# Side-chain swaps in a minibinder against acylphosphatase

The target is an acylphosphatase from Actinomycetota.

Target sequence: MTPIHDDATVARRVVVHGRVQGVFFRDTCRREATRLGVAGYIRNEPDGTVSAEFEGAPVAVDAMIAWMRQGPRHAVVDRADVEEISPSGREGFRVA

Starting binder: MKELIEKAKKLKEEYKDIEETAQAAEKFMEKLASIFIEEGYDSEEVYDAAFEKQQELKKENGKVRNEDLEKLIKVLLKVAENN

Modelled complex:
Amino acid sequence: MTPIHDDATVARRVVVHGRVQGVFFRDTCRREATRLGVAGYIRNEPDGTVSAEFEGAPVAVDAMIAWMRQGPRHAVVDRADVEEISPSGREGFRVA
Amino acid sequence: MKELIEKAKKLKEEYKDIEETAQAAEKFMEKLASIFIEEGYDSEEVYDAAFEKQQELKKENGKVRNEDLEKLIKVLLKVAENN
């Protein structure tokens, strides 16, 4: 049994800007996504941003987006760019 | 506590030269913090201690150096000892 229902699956791509690298963004995101049952990945980008894709139940993905706008305690998120994307059937969440 | 020390020392051996790449210190800190959090210590306390020490070392030395790995381990061991 998978943690994601195929009847109500959405996906979003998020890019956060600000002081977002070197602040445990990726590891805290992985822990939060796992708690909410959200699949996807998160990665540091060479331009200093952090990008992620989330896939799962709409309420859980919405919660992940809200979490990304806040970030972990030592982050300063100046902007979050959010885009709707097609679900890819991804399972689990990983740090890329 | 003895198991935490062993895991931290093993990780330190894995990262003999954290000055070799820009990413090495960040990956060490992430993995070190994870070791403590997976053992049940409070994540906010662990991340705060790790972040503050990393910032202190960067302020004093311009970067986290190879000889600073034990200092990072020690600060997290103090978090574990106080809980």
């Amino acid at each position: 049994m998978t943690p994601i229902h195929d009847d109500a699956t959405v996906a979003r791509r998020v890019v956060v800007h600000g002081r977002v690298q070197g602040v445990f963004f990726r590891d805290t995101c992985r822990r939060e996504a796992t708690r909410l049952g959200v699949a996807g990945y998160i990665r540091n980008e060479p331009d200093g941003t952090v990008s992620a894709e989330f896939e799962g139940a709409p309420v859980a993905v919405d919660a992940m987006i809200a979490w990304m706008r806040q970030g972990p305690r030592h982050a300063v998120v100046d902007r979050a760019d959010v885009e709707e994307i097609s679900p890819s059937g991804r399972e689990g969440f990983r740090v890329a | 506590m003895k198991e935490l020390i062993e895991k931290a020392k093993k990780l330190k051996e894995e990262y003999k030269d954290i000055e070799e790449t820009a990413q090495a210190a960040e990956k060490f800190m992430e993995k070190l913090a994870s070791i403590f959090i997976e053992e049940g210590y409070d994540s906010e306390e662990v991340y705060d201690a790790a972040f503050e020490k990393q910032q202190e070392l960067k302020k004093e030395n311009g970067k986290v150096r190879n000889e600073d790995l034990e200092k990072l381990i020690k600060v997290l061991l103090k978090v574990a000892e106080n809980n």

All structures and outcomes here are computational: a prediction, not an assay, decides how each variant ranks.

## The surface around target F24

Relative to the starting sequence, Y47F is predicted to disfavor complex formation. Binder Y47, on helix 3, lies against target F24 and T28 and hydrogen-bonds to target D27. Phenylalanine keeps the ring, yet the binder can no longer be placed reliably, which suggests that the hydroxyl helps anchor it.

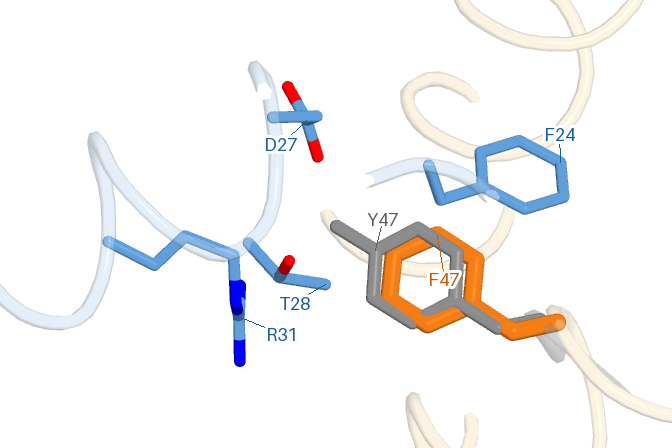
Y47F beside target F24, D27, T28 and R31, with the old side chain gray, the new one orange and target residues blue. Dashes in these pictures mark polar contacts in a single prediction; a bond that most other predictions lack is treated as absent in the text.

Binding after M29E plus F51Y is predicted to be stronger. Both positions keep their partners: 29, on helix 2, touches target F24, and 51, on helix 3, touches target H74. Elsewhere, binder I37 meets target R31, binder Y47 packs against target D27, and binder Q54 hydrogen-bonds to the backbone of target G22. The pair may seat the helices better, though this variant cannot divide the credit. Both swaps enter the parent sequence, the best design so far and the base for the next variant.

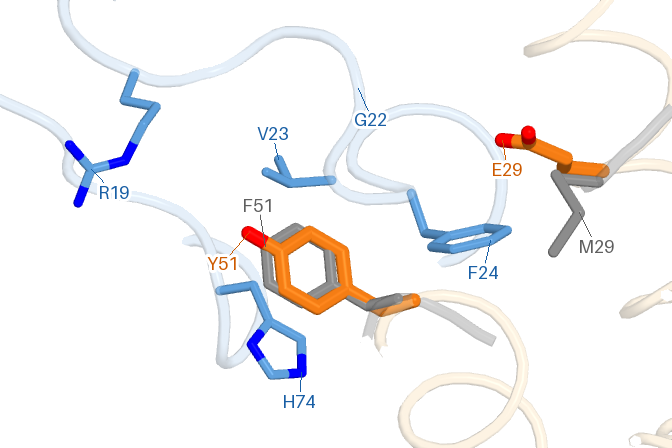
M29E and F51Y with target R19, G22, V23, F24 and H74.

The computed verdict on S34Y with Y47L is greatly reduced binding. In the parent sequence, S34 on helix 2 hydrogen-bonds to target R30, while binder Y47 covers target F24, D27 and T28. The variant has no dependable docked arrangement. Crowding at 34 or the loss of ring and hydroxyl at 47 could each be responsible.

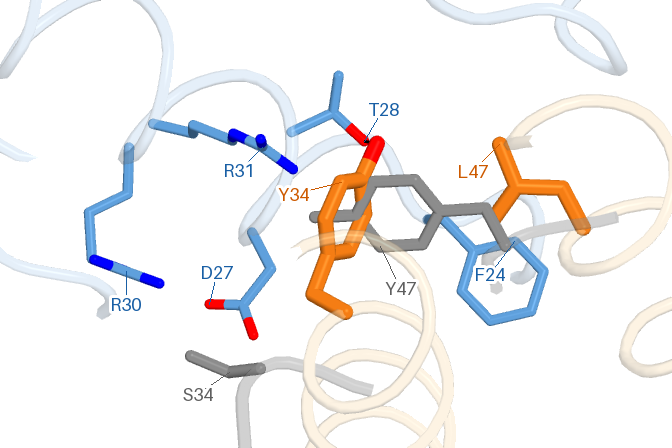
S34Y and Y47L with target F24, D27, T28, R30 and R31.

## Helix 2 opposite target R26

With E26D, predicted binding is roughly preserved. Binder E26 touches target G22, forms a salt bridge with R26 and hydrogen-bonds to N44. Aspartate, one methylene shorter, hardly reaches them, and binder Y47 also stops packing against target D27. These contacts appear dispensable here, but the swap brings no gain and is not kept.

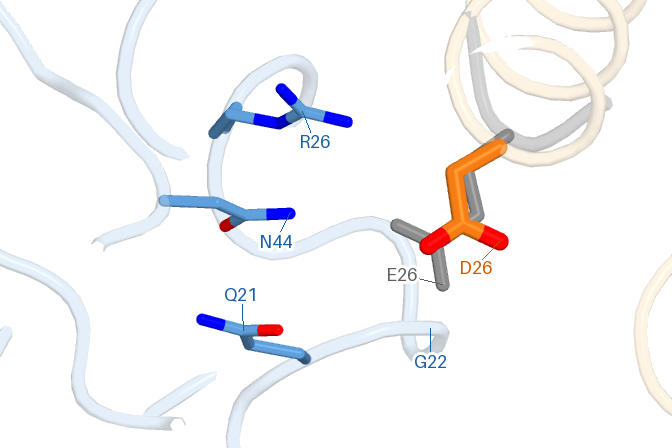
E26D near target Q21, G22, R26 and N44.

Relative to the parent sequence, E30I is predicted to strongly disfavor complex formation. Binder E30 rests on target F24 and R26 and pairs with the arginine's charge. With isoleucine, the model finds no convincing complex. A branched hydrocarbon cannot form that salt bridge, which is the likely problem.

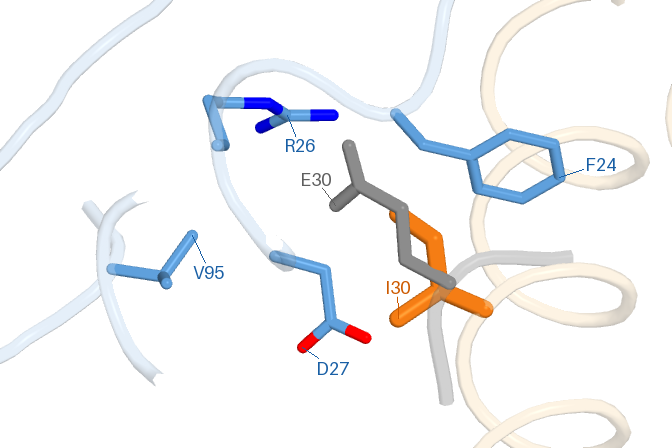
E30I among target F24, R26, D27 and V95.

Modelled binding after E26A plus I37H is much weaker. Alanine removes the carboxylate that engages target R26 and N44, while histidine puts a polar ring where binder I37 leans on target R31. The docking becomes uncertain, and neither swap can be blamed alone.

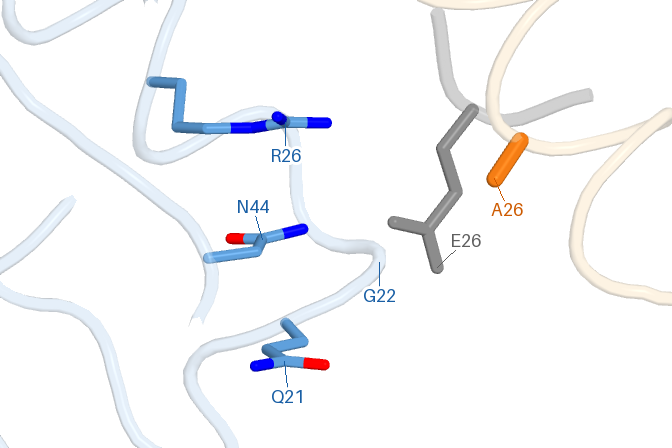
E26A near target Q21, G22, R26 and N44.

## Helix 3 and the target's R73–H74 loop

For D48Q with Y51D, the predicted verdict is sharply reduced binding. Binder D48 makes a salt bridge to target R73 and a hydrogen bond to H74, the same histidine that binder Y51 rests against. The variant gives up both the charge at 48 and the ring at 51, and no trustworthy placement results. An acid at 51 apparently cannot make up for those losses.

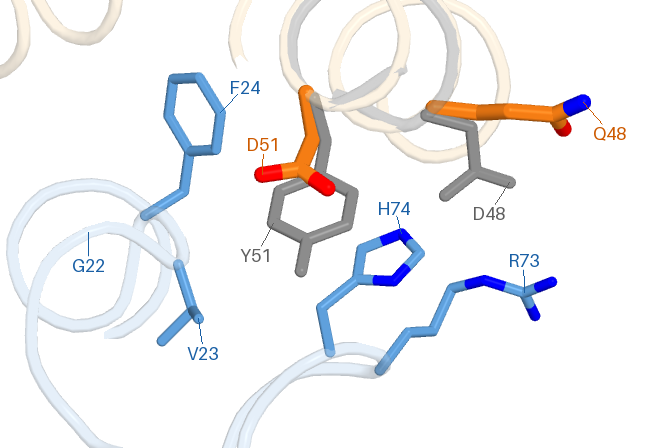
The D48Q and Y51D variant laid onto the parent's pose, with target G22, V23, F24, R73 and H74.

With K27I and Y51H, predicted binding is diminished. Binder position 27 only grazes target R26 before and after, and H51 still touches target H74, so the contacts do not explain the drop. A smaller, more polar ring may cover the loop less well, but the isoleucine could also contribute.

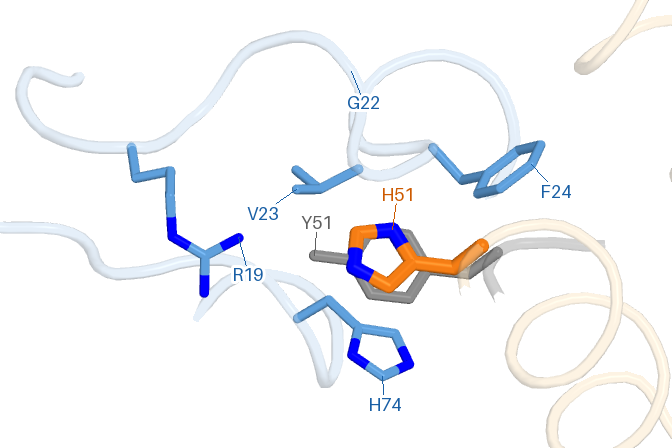
Y51H with target R19, G22, V23, F24 and H74.

## Contacts with target R31, F24 and H74

Compared with the parent sequence, E38D seems to favor complex formation in the model. Binder E38, on helix 2, only brushes target R30 and R31, whereas D38 forms a salt bridge with R31. Binder S34 gains a hydrogen bond to that arginine too, although binder Y47 loses its packing against target D27. The charge is unchanged, so the shorter side chain probably positions it better. D38 is carried forward.

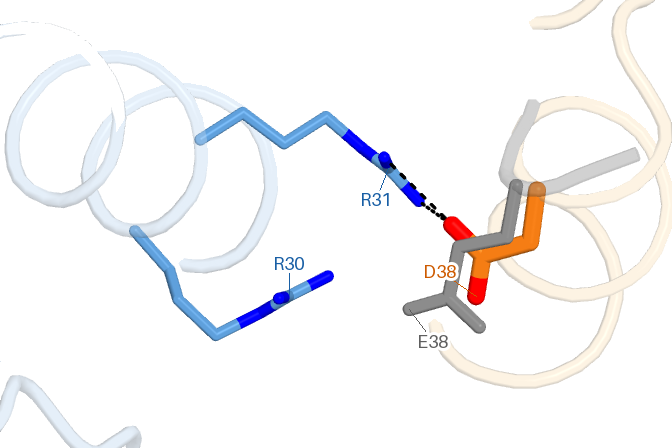
E38D beside target R30 and R31.

Binding after the reversion E29M is expected to be weaker. Either side chain lies against target F24, but methionine costs the hydrogen bond from binder Q54 to target G22, and binder D48 replaces binder E44 in packing against target R73. This isolates a benefit of E29, possibly an indirect one through how the helices sit.

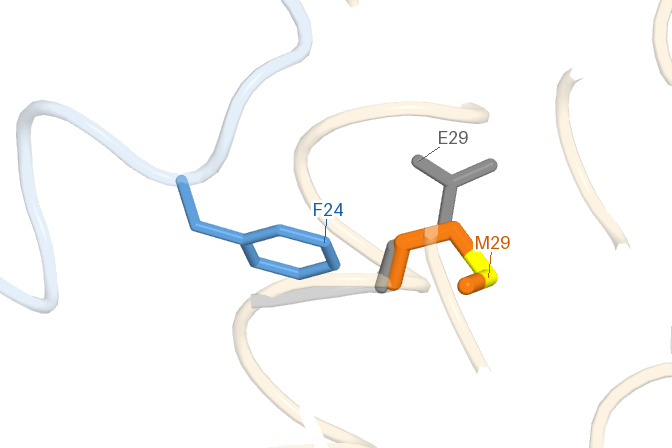
E29M next to target F24.

The modelled verdict on D38N is reduced binding. Asparagine is about the size of aspartate and still hydrogen-bonds to target R31, but the salt bridge is gone. Together with E38D, this suggests that the position needs both short reach and negative charge.

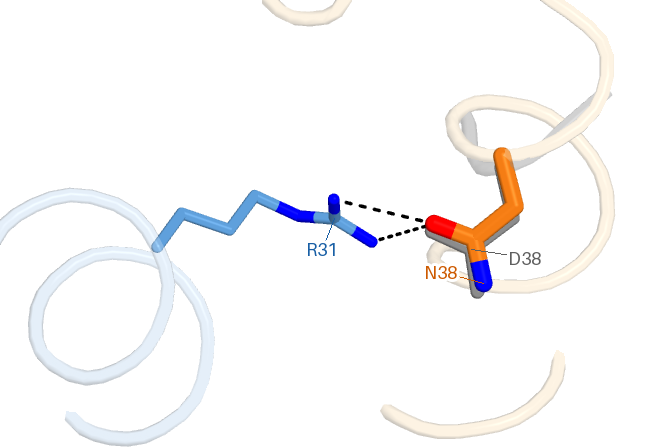
D38N next to target R31.

With Y51I, predicted binding is greatly diminished. Isoleucine retains the contact with target H74 and even adds V23 and F24. Elsewhere, however, binder E30 stops packing against target D27, binder S34 loses its hydrogen bond to target R30, and binder E44 leaves target R73. A branched side chain in place of a flat ring may shift the whole binder, so extra local contacts can mislead.

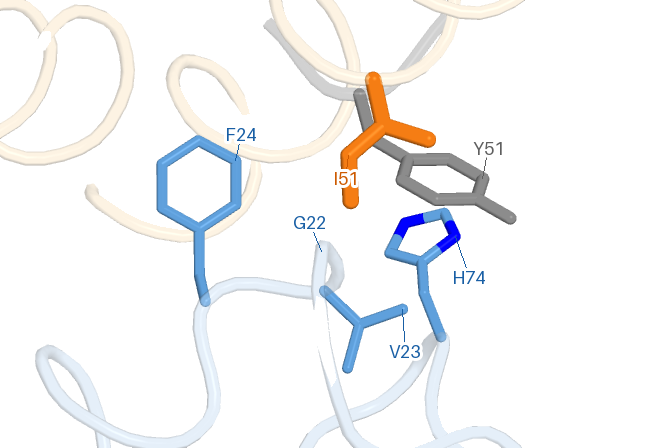
Y51I with target G22, V23, F24 and H74.

## The edge by target R26 and N44

Relative to the parent sequence, E26D plus A50L leaves predicted complex formation about the same. Binder D26 again falls short of target G22, R26 and N44. On helix 3, L50 touches target F24 just as alanine does, and binder E44 loses its contact with target R73. There seems to be room for leucine but no clear reward, and neither swap is kept.

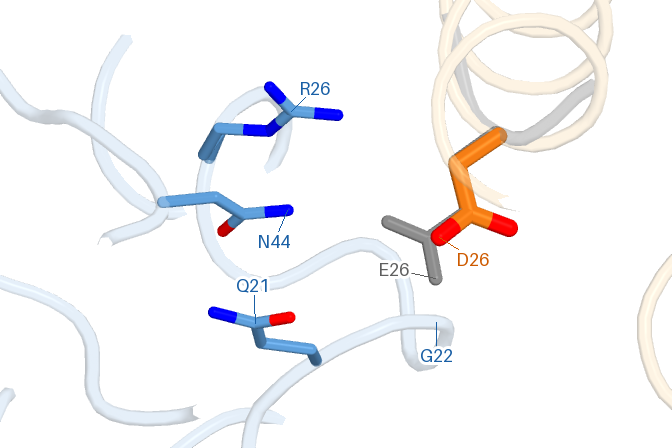
E26D, from the variant that also carries A50L, with target Q21, G22, R26 and N44.

Binding after K27D is predicted to be stronger. Binder K27, on helix 2, holds a positive charge near target R26 while scarcely touching it. Aspartate plausibly turns repulsion into attraction, and it takes over the salt bridge to R26 from binder E26. That glutamate now touches target Q21, while binder Q23 packs against and hydrogen-bonds to target N44. The contact between binder E44 and target R73 is lost. K27D joins the parent sequence.

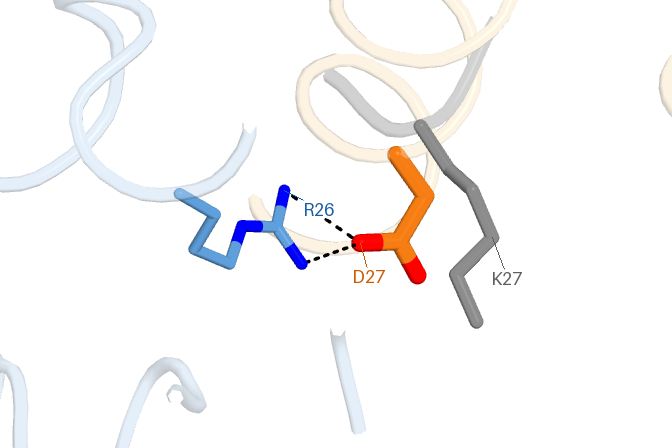
K27D beside target R26.

The computed verdict on Q23F is reduced binding. Phenylalanine, on helix 2, still lies against target N44 but cannot hydrogen-bond to it. Binder E26 also loses its contact with target Q21 and its hydrogen bond to the G22 backbone. This polar edge seems to suit an amide better than a bulky ring.

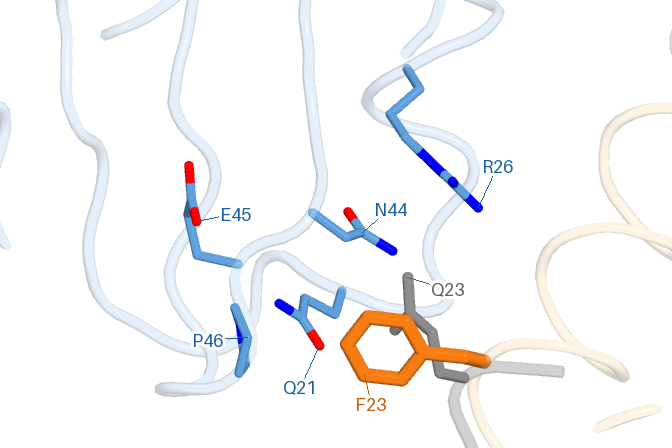
Q23F with target Q21, R26, N44, E45 and P46.

With E26D on this parent sequence, predicted binding is again about preserved. Aspartate keeps the packing and backbone hydrogen bond at target G22 but gives up Q21 and N44. Binder Q23 moves from target N44 to the backbone of target E45, and binder E30 gains a hydrogen bond to the backbone of target R26. These exchanges may cancel out, and E26 stays.

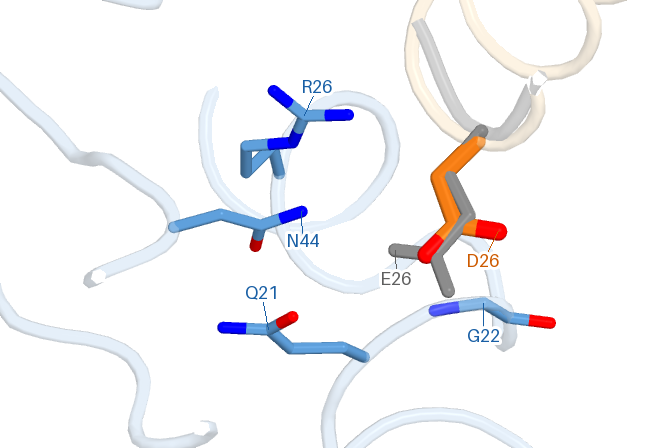
E26D in the K27D background, with target Q21, G22, R26 and N44.

## The interface as a whole

The best design carries K27D, M29E, E38D and F51Y. It has a confidently modelled interface and is predicted to bind far better than the start.

Final binder: MKELIEKAKKLKEEYKDIEETAQAAEDFEEKLASIFIDEGYDSEEVYDAAYEKQQELKKENGKVRNEDLEKLIKVLLKVAENN

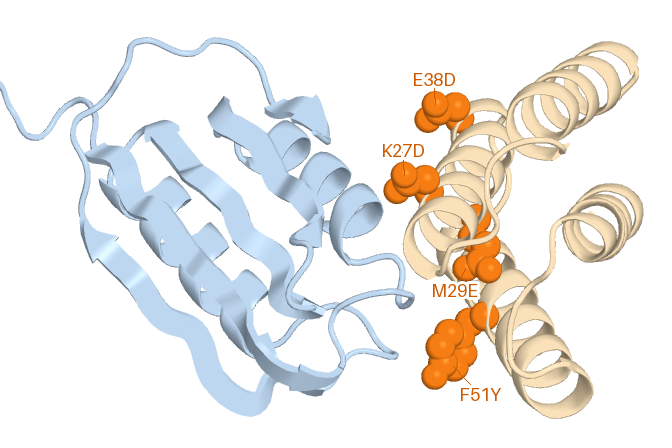
The final complex, with the target pale blue, the binder pale orange and side chains that differ from the start as orange spheres.

The predictions favor an acidic helix 2 facing the target's arginines: binder D27 and E30 for target R26, and a short, charged D38 for target R31. They also prefer glutamate to methionine at 29, and glutamine to phenylalanine at 23. On helix 3, they favor tyrosine at 47, with its ring on target F24 and its hydroxyl at target D27, and an aromatic ring at 51, tyrosine in the best design, against target H74.

Binder S34, I37 and D48 look worth keeping, though each is changed only alongside another swap. Position 26 accepts either acid, and 50 appears to tolerate leucine. The models argue against removing the charge at 30 or 38, dropping the hydroxyl at 47, putting isoleucine at 51, or leaving a lysine facing target R26.